User: The target is a HEAT repeat domain-containing protein from the Fusarium oxysporum species complex.

Target sequence: MSPENTDPLAGLDSIDWSQLSHAYSPANDVPHLLKNLQSADPKVYKTAFDKCWPNIYHHGSRYSASVEAVPFLYALLDSPGTNDRESLLYLIVSLAIGHPDWAVPNGIDIQEWEKHLAGMDPEDRDYAMKELKAYETVERGLSSLLRCLNEDSASMRANATHALAFFQRQSAASRVDLLDRLS

Starting minibinder: MFFFFFSEDERKKIFKILLKDYKELREELKENKGKNSEMKKEVLKRLKHAIIFFAIEFGLADLFDKFMNNE

Co-folded model of the target and the binder:
Amino acid sequence: MSPENTDPLAGLDSIDWSQLSHAYSPANDVPHLLKNLQSADPKVYKTAFDKCWPNIYHHGSRYSASVEAVPFLYALLDSPGTNDRESLLYLIVSLAIGHPDWAVPNGIDIQEWEKHLAGMDPEDRDYAMKELKAYETVERGLSSLLRCLNEDSASMRANATHALAFFQRQSAASRVDLLDRLS
Amino acid sequence: MFFFFFSEDERKKIFKILLKDYKELREELKENKGKNSEMKKEVLKRLKHAIIFFAIEFGLADLFDKFMNNE
Repeated sequence: MSPENTDPLAGLDSIDWSQLSHAYSPANDVPHLLKNLQSADPKVYKTAFDKCWPNIYHHGSRYSASVEAVPFLYALLDSPGTNDRESLLYLIVSLAIGHPDWAVPNGIDIQEWEKHLAGMDPEDRDYAMKELKAYETVERGLSSLLRCLNEDSASMRANATHALAFFQRQSAASRVDLLDRLS
Repeated sequence: MFFFFFSEDERKKIFKILLKDYKELREELKENKGKNSEMKKEVLKRLKHAIIFFAIEFGLADLFDKFMNNE
């Protein structure tokens, strides 16, 4: 057993992934995919990422496994050993944004969204709640996104800056760090 | 709203960050060499849509033109 204090995926196995779903099935495969994203071997990493992406972000749809995966994706993003931080950040931000049809350039209008939920039947509401939950869970990792503003990679900076435009509830908290980038 | 709580000067500074990030990623993509090029094209597209939205919403079209034309 790896020591938990050096493992960005500590707590992964305490979640019953069989009770969660992704685009194709119950999410039993997700823990294995996340573990393989720690690999130093680019082939192992790419295979895991190419499988993980469509499972938890399928044409903009998000699922209960998507929501539970976000904290581990952030832990991987923040890990010094991670193979491809650009692809991880892109996945994390995509999980907040979703399909463009209901997302707006400055984020989700929570009040309007809550009105739509109130009018939905229970099955549709449950689906919509998972997408809102994914957005909120990505938003809770704001400190990781703010650190990406200072990365050498243009892709990392662009993706992080764009994501911060979507987090209207947290925009005041991010303002100082974003403005400091110009200094 | 991300920009609605900021002063006019702060909005301009943030908008310039968006423009700088857009231009730098676009320049990187001209080389067509880095890994994840398709992902980066999508990031560029998303950022462009946000920039256009904020230029319209906050009346920053002149700043957009000056920044993009002042290479």

How does this 71-residue design sit?

Expert: Every structure and binding effect here is computed, not measured. Two binder helices lie against a largely helical surface. On helix 1, binder E10, D21 and E24 form salt bridges with target R175, R181 and R157, respectively. On helix 2, binder M39, E42, V43 and R46 gather around target Y90. The starting design is the first reference for comparison.

User: What do I14L and V43I do?

Expert: The pair is predicted to improve binding and becomes the reference. On helix 1, L14 only grazes target L179. On helix 2, I43 keeps valine's contacts with target Y90 and N159 but loses A158. Both mutations preserve hydrophobic character, and the contacts don't explain the gain.

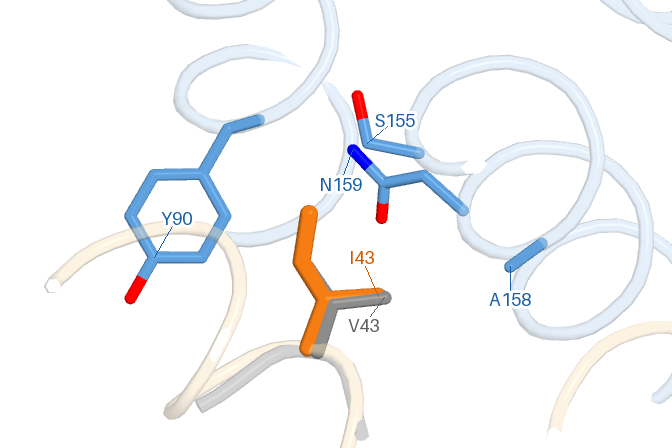
V43I beside target Y90, A158 and N159, with the old side chain gray, the new one orange and target residues blue. In every panel, a dashed line is a polar contact in that particular model; the description keeps to bonds found in a majority of the models.

User: And F2I with K16R?

Expert: Predicted binding is essentially unchanged, so the reference stays. Near the binder's N-terminus, I2 trades target A165 and S171 for F166, suggesting that an aromatic ring is dispensable here. Position 16 on helix 1 has no lasting target contact with either side chain.

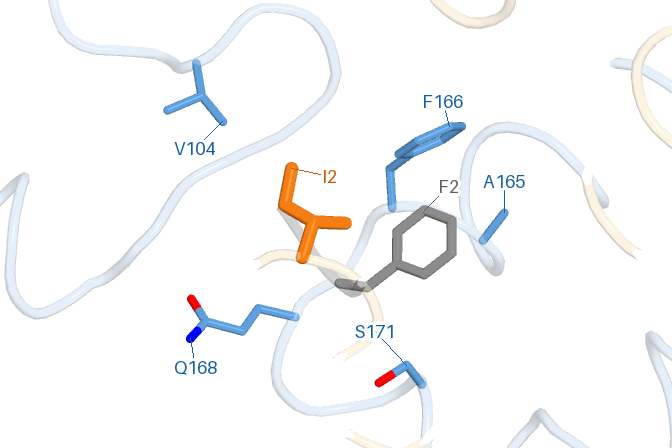
F2I with target A165, F166 and S171.

User: What about F2L, K13H, K16S and K35F?

Expert: This variant is strongly disfavored by the calculation. Binder L2 loses target A165, and H13 loses target L179. S16 remains off the interface, while loop residue F35 lies against target D84, as the lysine did. The pose shifts and binder D21 loses its hydrogen bond to target T161, but no single mutation can be blamed.

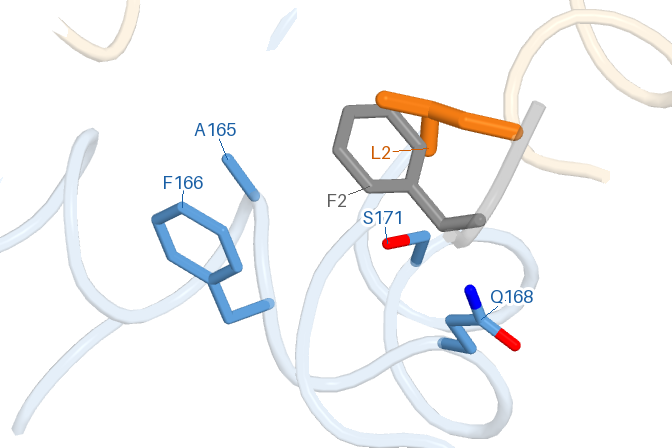
F2L near target A165 and S171.

User: How do E10Q and E42I fare?

Expert: They are expected to reduce affinity. Neutral Q10 still touches target L179 but gives up the salt bridge to R175, and the pose shifts. I42 retains contact with target Y90, so the missing charge pair is the likelier cause.

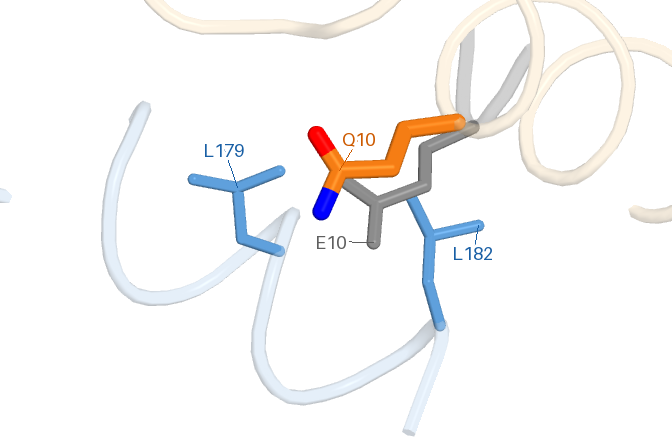
E10Q near target L179 and L182, with the old binder overlaid on the new pose.

User: What happens with E10R and L25K?

Expert: The result is inferior by the score. The binder adopts a different pose, with R10 merely brushing target N150 and K25 losing leucine's contacts with target A154 and S155. Reversing the charge opposite target R175 and charging a hydrophobic contact on helix 1 could both contribute.

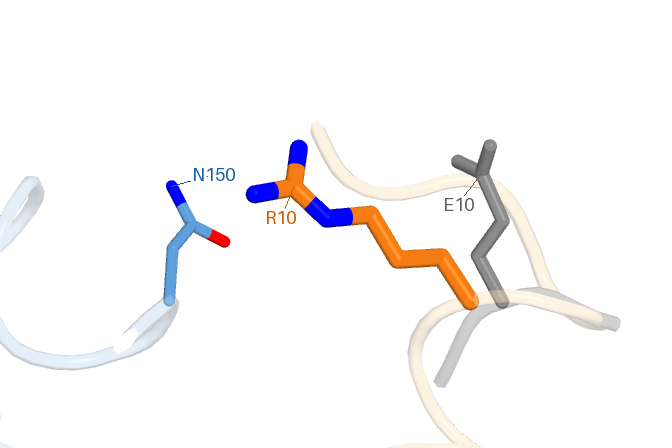
E10R near target N150, with the old binder overlaid on the new pose.

User: Consider F6S, E24L, E42Q and L47K.

Expert: These are predicted to impair binding severely. No reliable placement emerges, so the new contacts are unknown. In the reference, binder F6 rests against target R175, E24 pairs with target R157, E42 touches target Y90, and L47 covers target A158. Losing hydrophobic side chains and a salt bridge together may be too much.

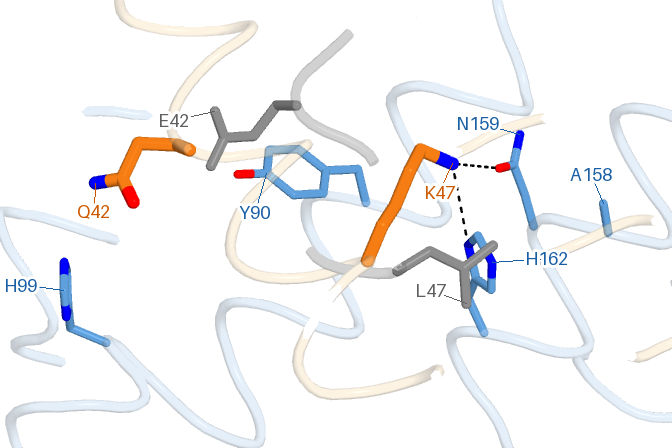
L47K and E42Q with target Y90, A158 and H162.

User: What is the effect of D21G and E57R?

Expert: They are predicted to boost binding, and both enter the reference. Glycine gives up aspartate's hydrogen bond to target T161 and salt bridge to R181, while position 57 on helix 2 has no stable contact before or after. However, binder F6, L18 and L25 gain contacts with target L179, A165 and A158, respectively. Removing the aspartate may let helix 1 settle better, though neither mutation is isolated.

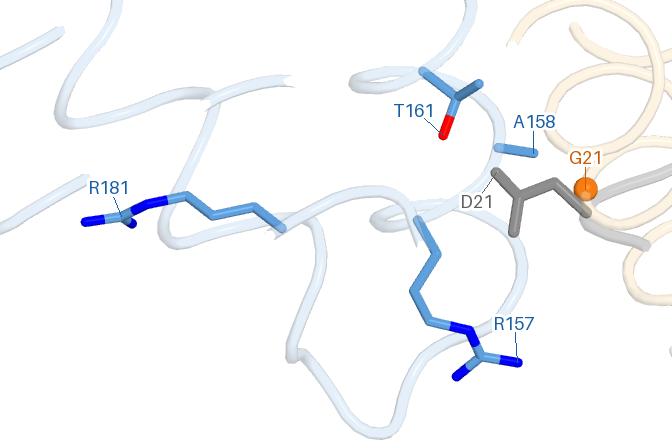
D21G facing target R157, A158, T161 and R181.

User: And E10I, N36D, R46N and F54L?

Expert: Together they are expected to reduce affinity sharply. Binder I10 loses the salt bridge to target R175. Loop residue D36 loses asparagine's hydrogen bonds to target D84 and E86, plausibly through repulsion between acids. On helix 2, the shorter N46 loses hydrogen bonds to target Y90 and S94, and L54 loses phenylalanine's close fit against target A165 and F166. The pose also shifts.

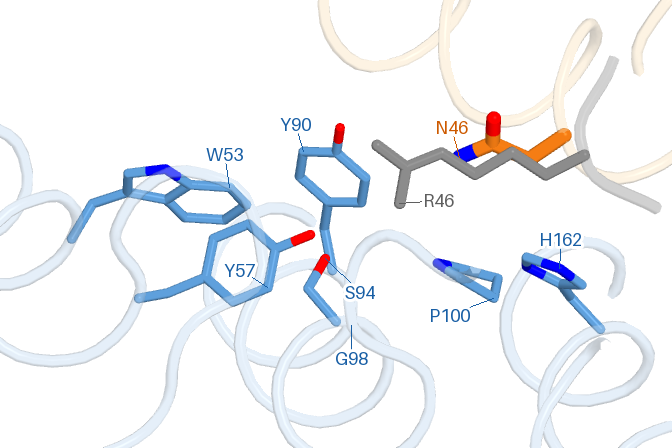
R46N among target Y90, S94, P100 and H162.

User: What about N36R with A50S?

Expert: The calculation disfavors them, despite new polar contacts. Binder R36 forms a salt bridge with target D84 in place of asparagine's hydrogen bonds, and S50 on helix 2 adds a hydrogen bond to target H162 while still touching F166. Meanwhile, binder K40 loses its salt bridge to target E86, and R46 its hydrogen bond to target Y90. Those losses may outweigh the additions.

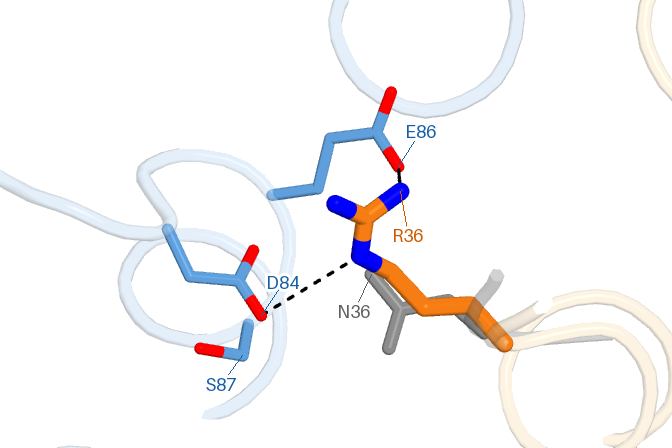
N36R beside target D84 and E86.

User: How do F6M, M39F, H49N and F54W compare?

Expert: They are far inferior by the score. Binder M6 loses phenylalanine's packing against target R175 and L179, and N49 loses a faint contact with target P100. F39 keeps target S87 and Y90 but exchanges E86 for the target's F49. W54 leaves target A165 and F166 for N106, so that hydrophobic patch may suit phenylalanine better than either tryptophan or leucine.

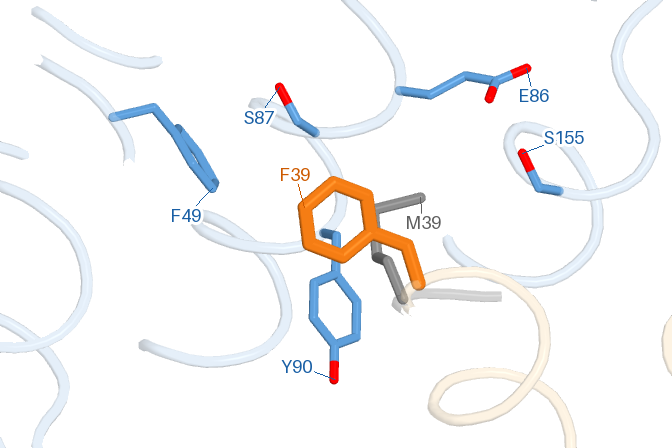
M39F among target F49, E86, S87 and Y90.

User: What do F2L, F5D, I17F and G21N do?

Expert: This combination is expected to enhance affinity and becomes the reference. Binder L2 lies against target Q168, and their backbones form a hydrogen bond. D5 loses contact with Q168 but retains a backbone hydrogen bond to target R175. The larger F17 extends from target L182 to L149 and T161. N21 contacts target R157 and A158 and restores the hydrogen bond to T161 without aspartate's charge. Fuller packing plausibly helps, but the credit belongs to the set.

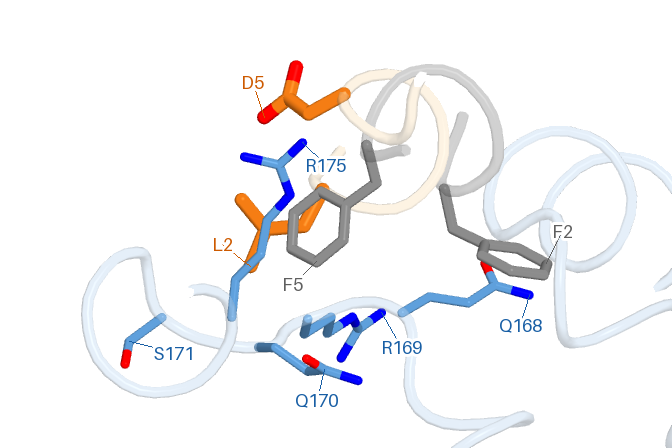
F2L and F5D near target Q168 and R175, with the old binder overlaid on the new pose.

User: And L18Y with E24D?

Expert: They are predicted to diminish binding. Binder Y18 adds target A165 to its contact with T161, and D24 still pairs with target R157. Yet the pose shifts, binder F17 loses target T161, and D5 loses its hydrogen bond to target R175. A bulkier ring or a shorter acid may displace helix 1.

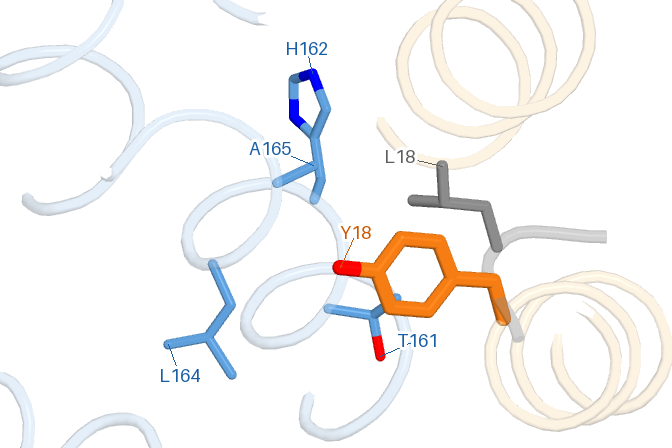
L18Y beside target T161 and A165.

User: What about M1L and L14Y?

Expert: The calculation finds little difference, and the reference stands. Binder L1 contacts target N106, replacing methionine's glancing contacts. Y14 keeps target A165 and L182 and adds hydrogen bonds to the backbone of T161 and A165. Elsewhere, binder F3 loses target Q168 and F53 loses target F166, so gains and losses may cancel.

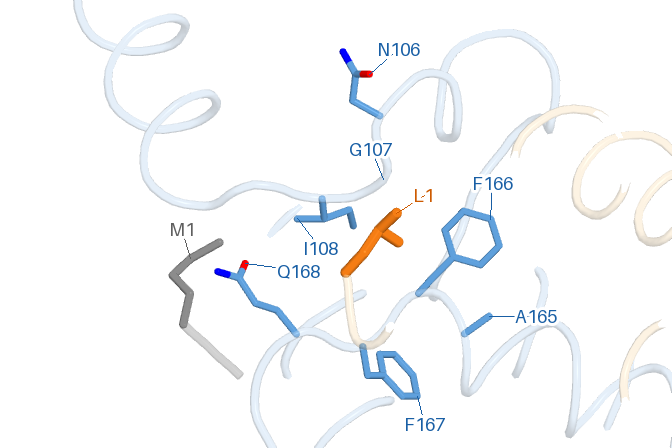
M1L near target N106 and Q168, with the old binder overlaid on the new pose.

User: Consider F6H, E10D, M39K and R46H.

Expert: A large drop in affinity is expected, and the binder cannot be placed with confidence. The original F6 and E10 engage target R175, while M39 and R46 engage target Y90. Shorter or more polar replacements may weaken both regions at once.

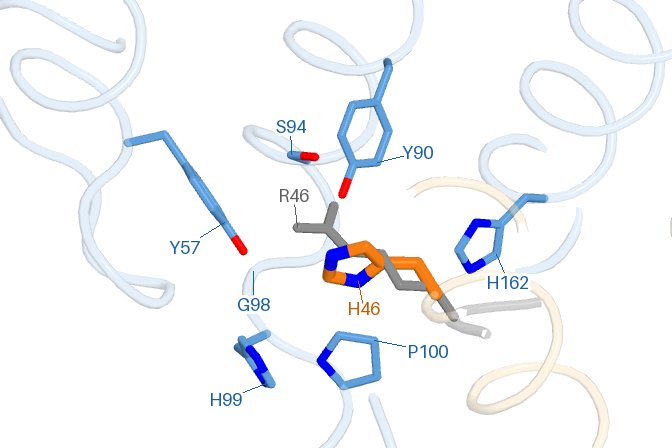
R46H with target Y90, S94 and P100.

User: How do F53Y and R57Y fare?

Expert: They are predicted to impair binding. Binder F53 sits among target W102, I108 and F166, whereas Y53 moves to V104 and P105, perhaps because its hydroxyl suits that hydrophobic cluster poorly. In the current reference, R57 forms a salt bridge with target D109, and Y57 makes no lasting contact.

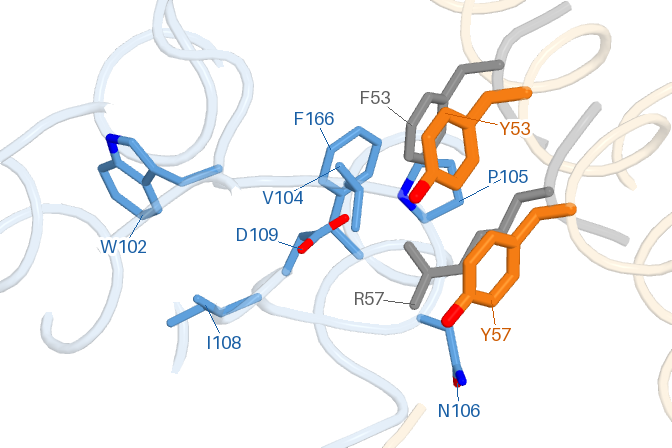
F53Y and R57Y near target W102, P105, I108, D109 and F166.

User: And L2A with R57G?

Expert: The calculation heavily disfavors this pair. Binder A2 loses the packing and backbone hydrogen bond with target Q168 and only skims R169. G57 removes the salt bridge to target D109, and glycine may also loosen helix 2.

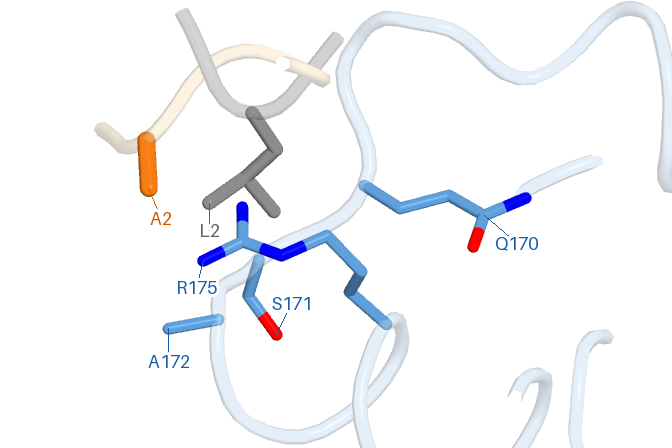
L2A near target S171 and R175, with the old binder overlaid on the new pose.

User: Which design is best overall?

Expert: The one carrying F2L, F5D, I14L, I17F, D21N, V43I and E57R. It is predicted to bind far better than the start, with a confidently modelled interface.

Final sequence: MLFFDFSEDERKKLFKFLLKNYKELREELKENKGKNSEMKKEILKRLKHAIIFFAIRFGLADLFDKFMNNE

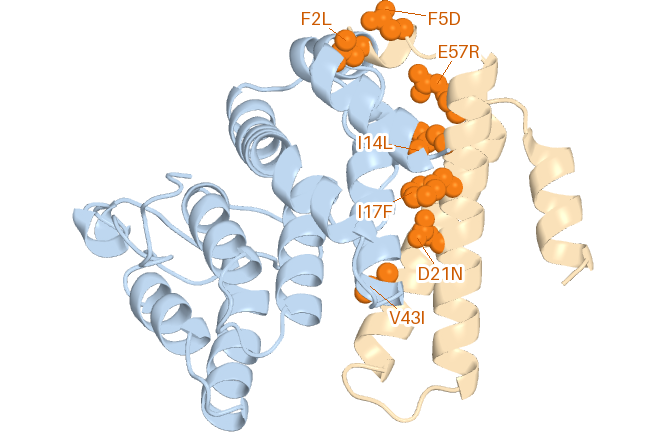
The final complex, with the target pale blue, the binder pale orange and side chains that differ from the start as orange spheres.

User: What does this target want from a binder?

Expert: The predictions favor hydrophobic packing bordered by matched charges, although grouped mutations leave individual contributions uncertain. Near the N-terminus, they favor a sizeable hydrophobic residue at 2, by target Q168, and phenylalanine at 6, against target R175. Helix 1 does best with glutamates at 10 and 24 for target R175 and R157, phenylalanine at 17 reaching target L149 and L182, leucines at 18 and 25, and a small neutral residue such as asparagine at 21, by target T161.

In the loop, binder N36 suits target D84 and E86. On helix 2, the favored arrangement has M39, I43 and the long, hydrogen-bonding R46 around target Y90, L47 against target A158, phenylalanines at 53 and 54 against target F166, and R57 opposite target D109.

The predictions argue against removing the acid at 10, charging the hydrophobic contacts, shortening R46, or replacing F53, F54 or R57. A new contact offers little predicted benefit when it costs established ones.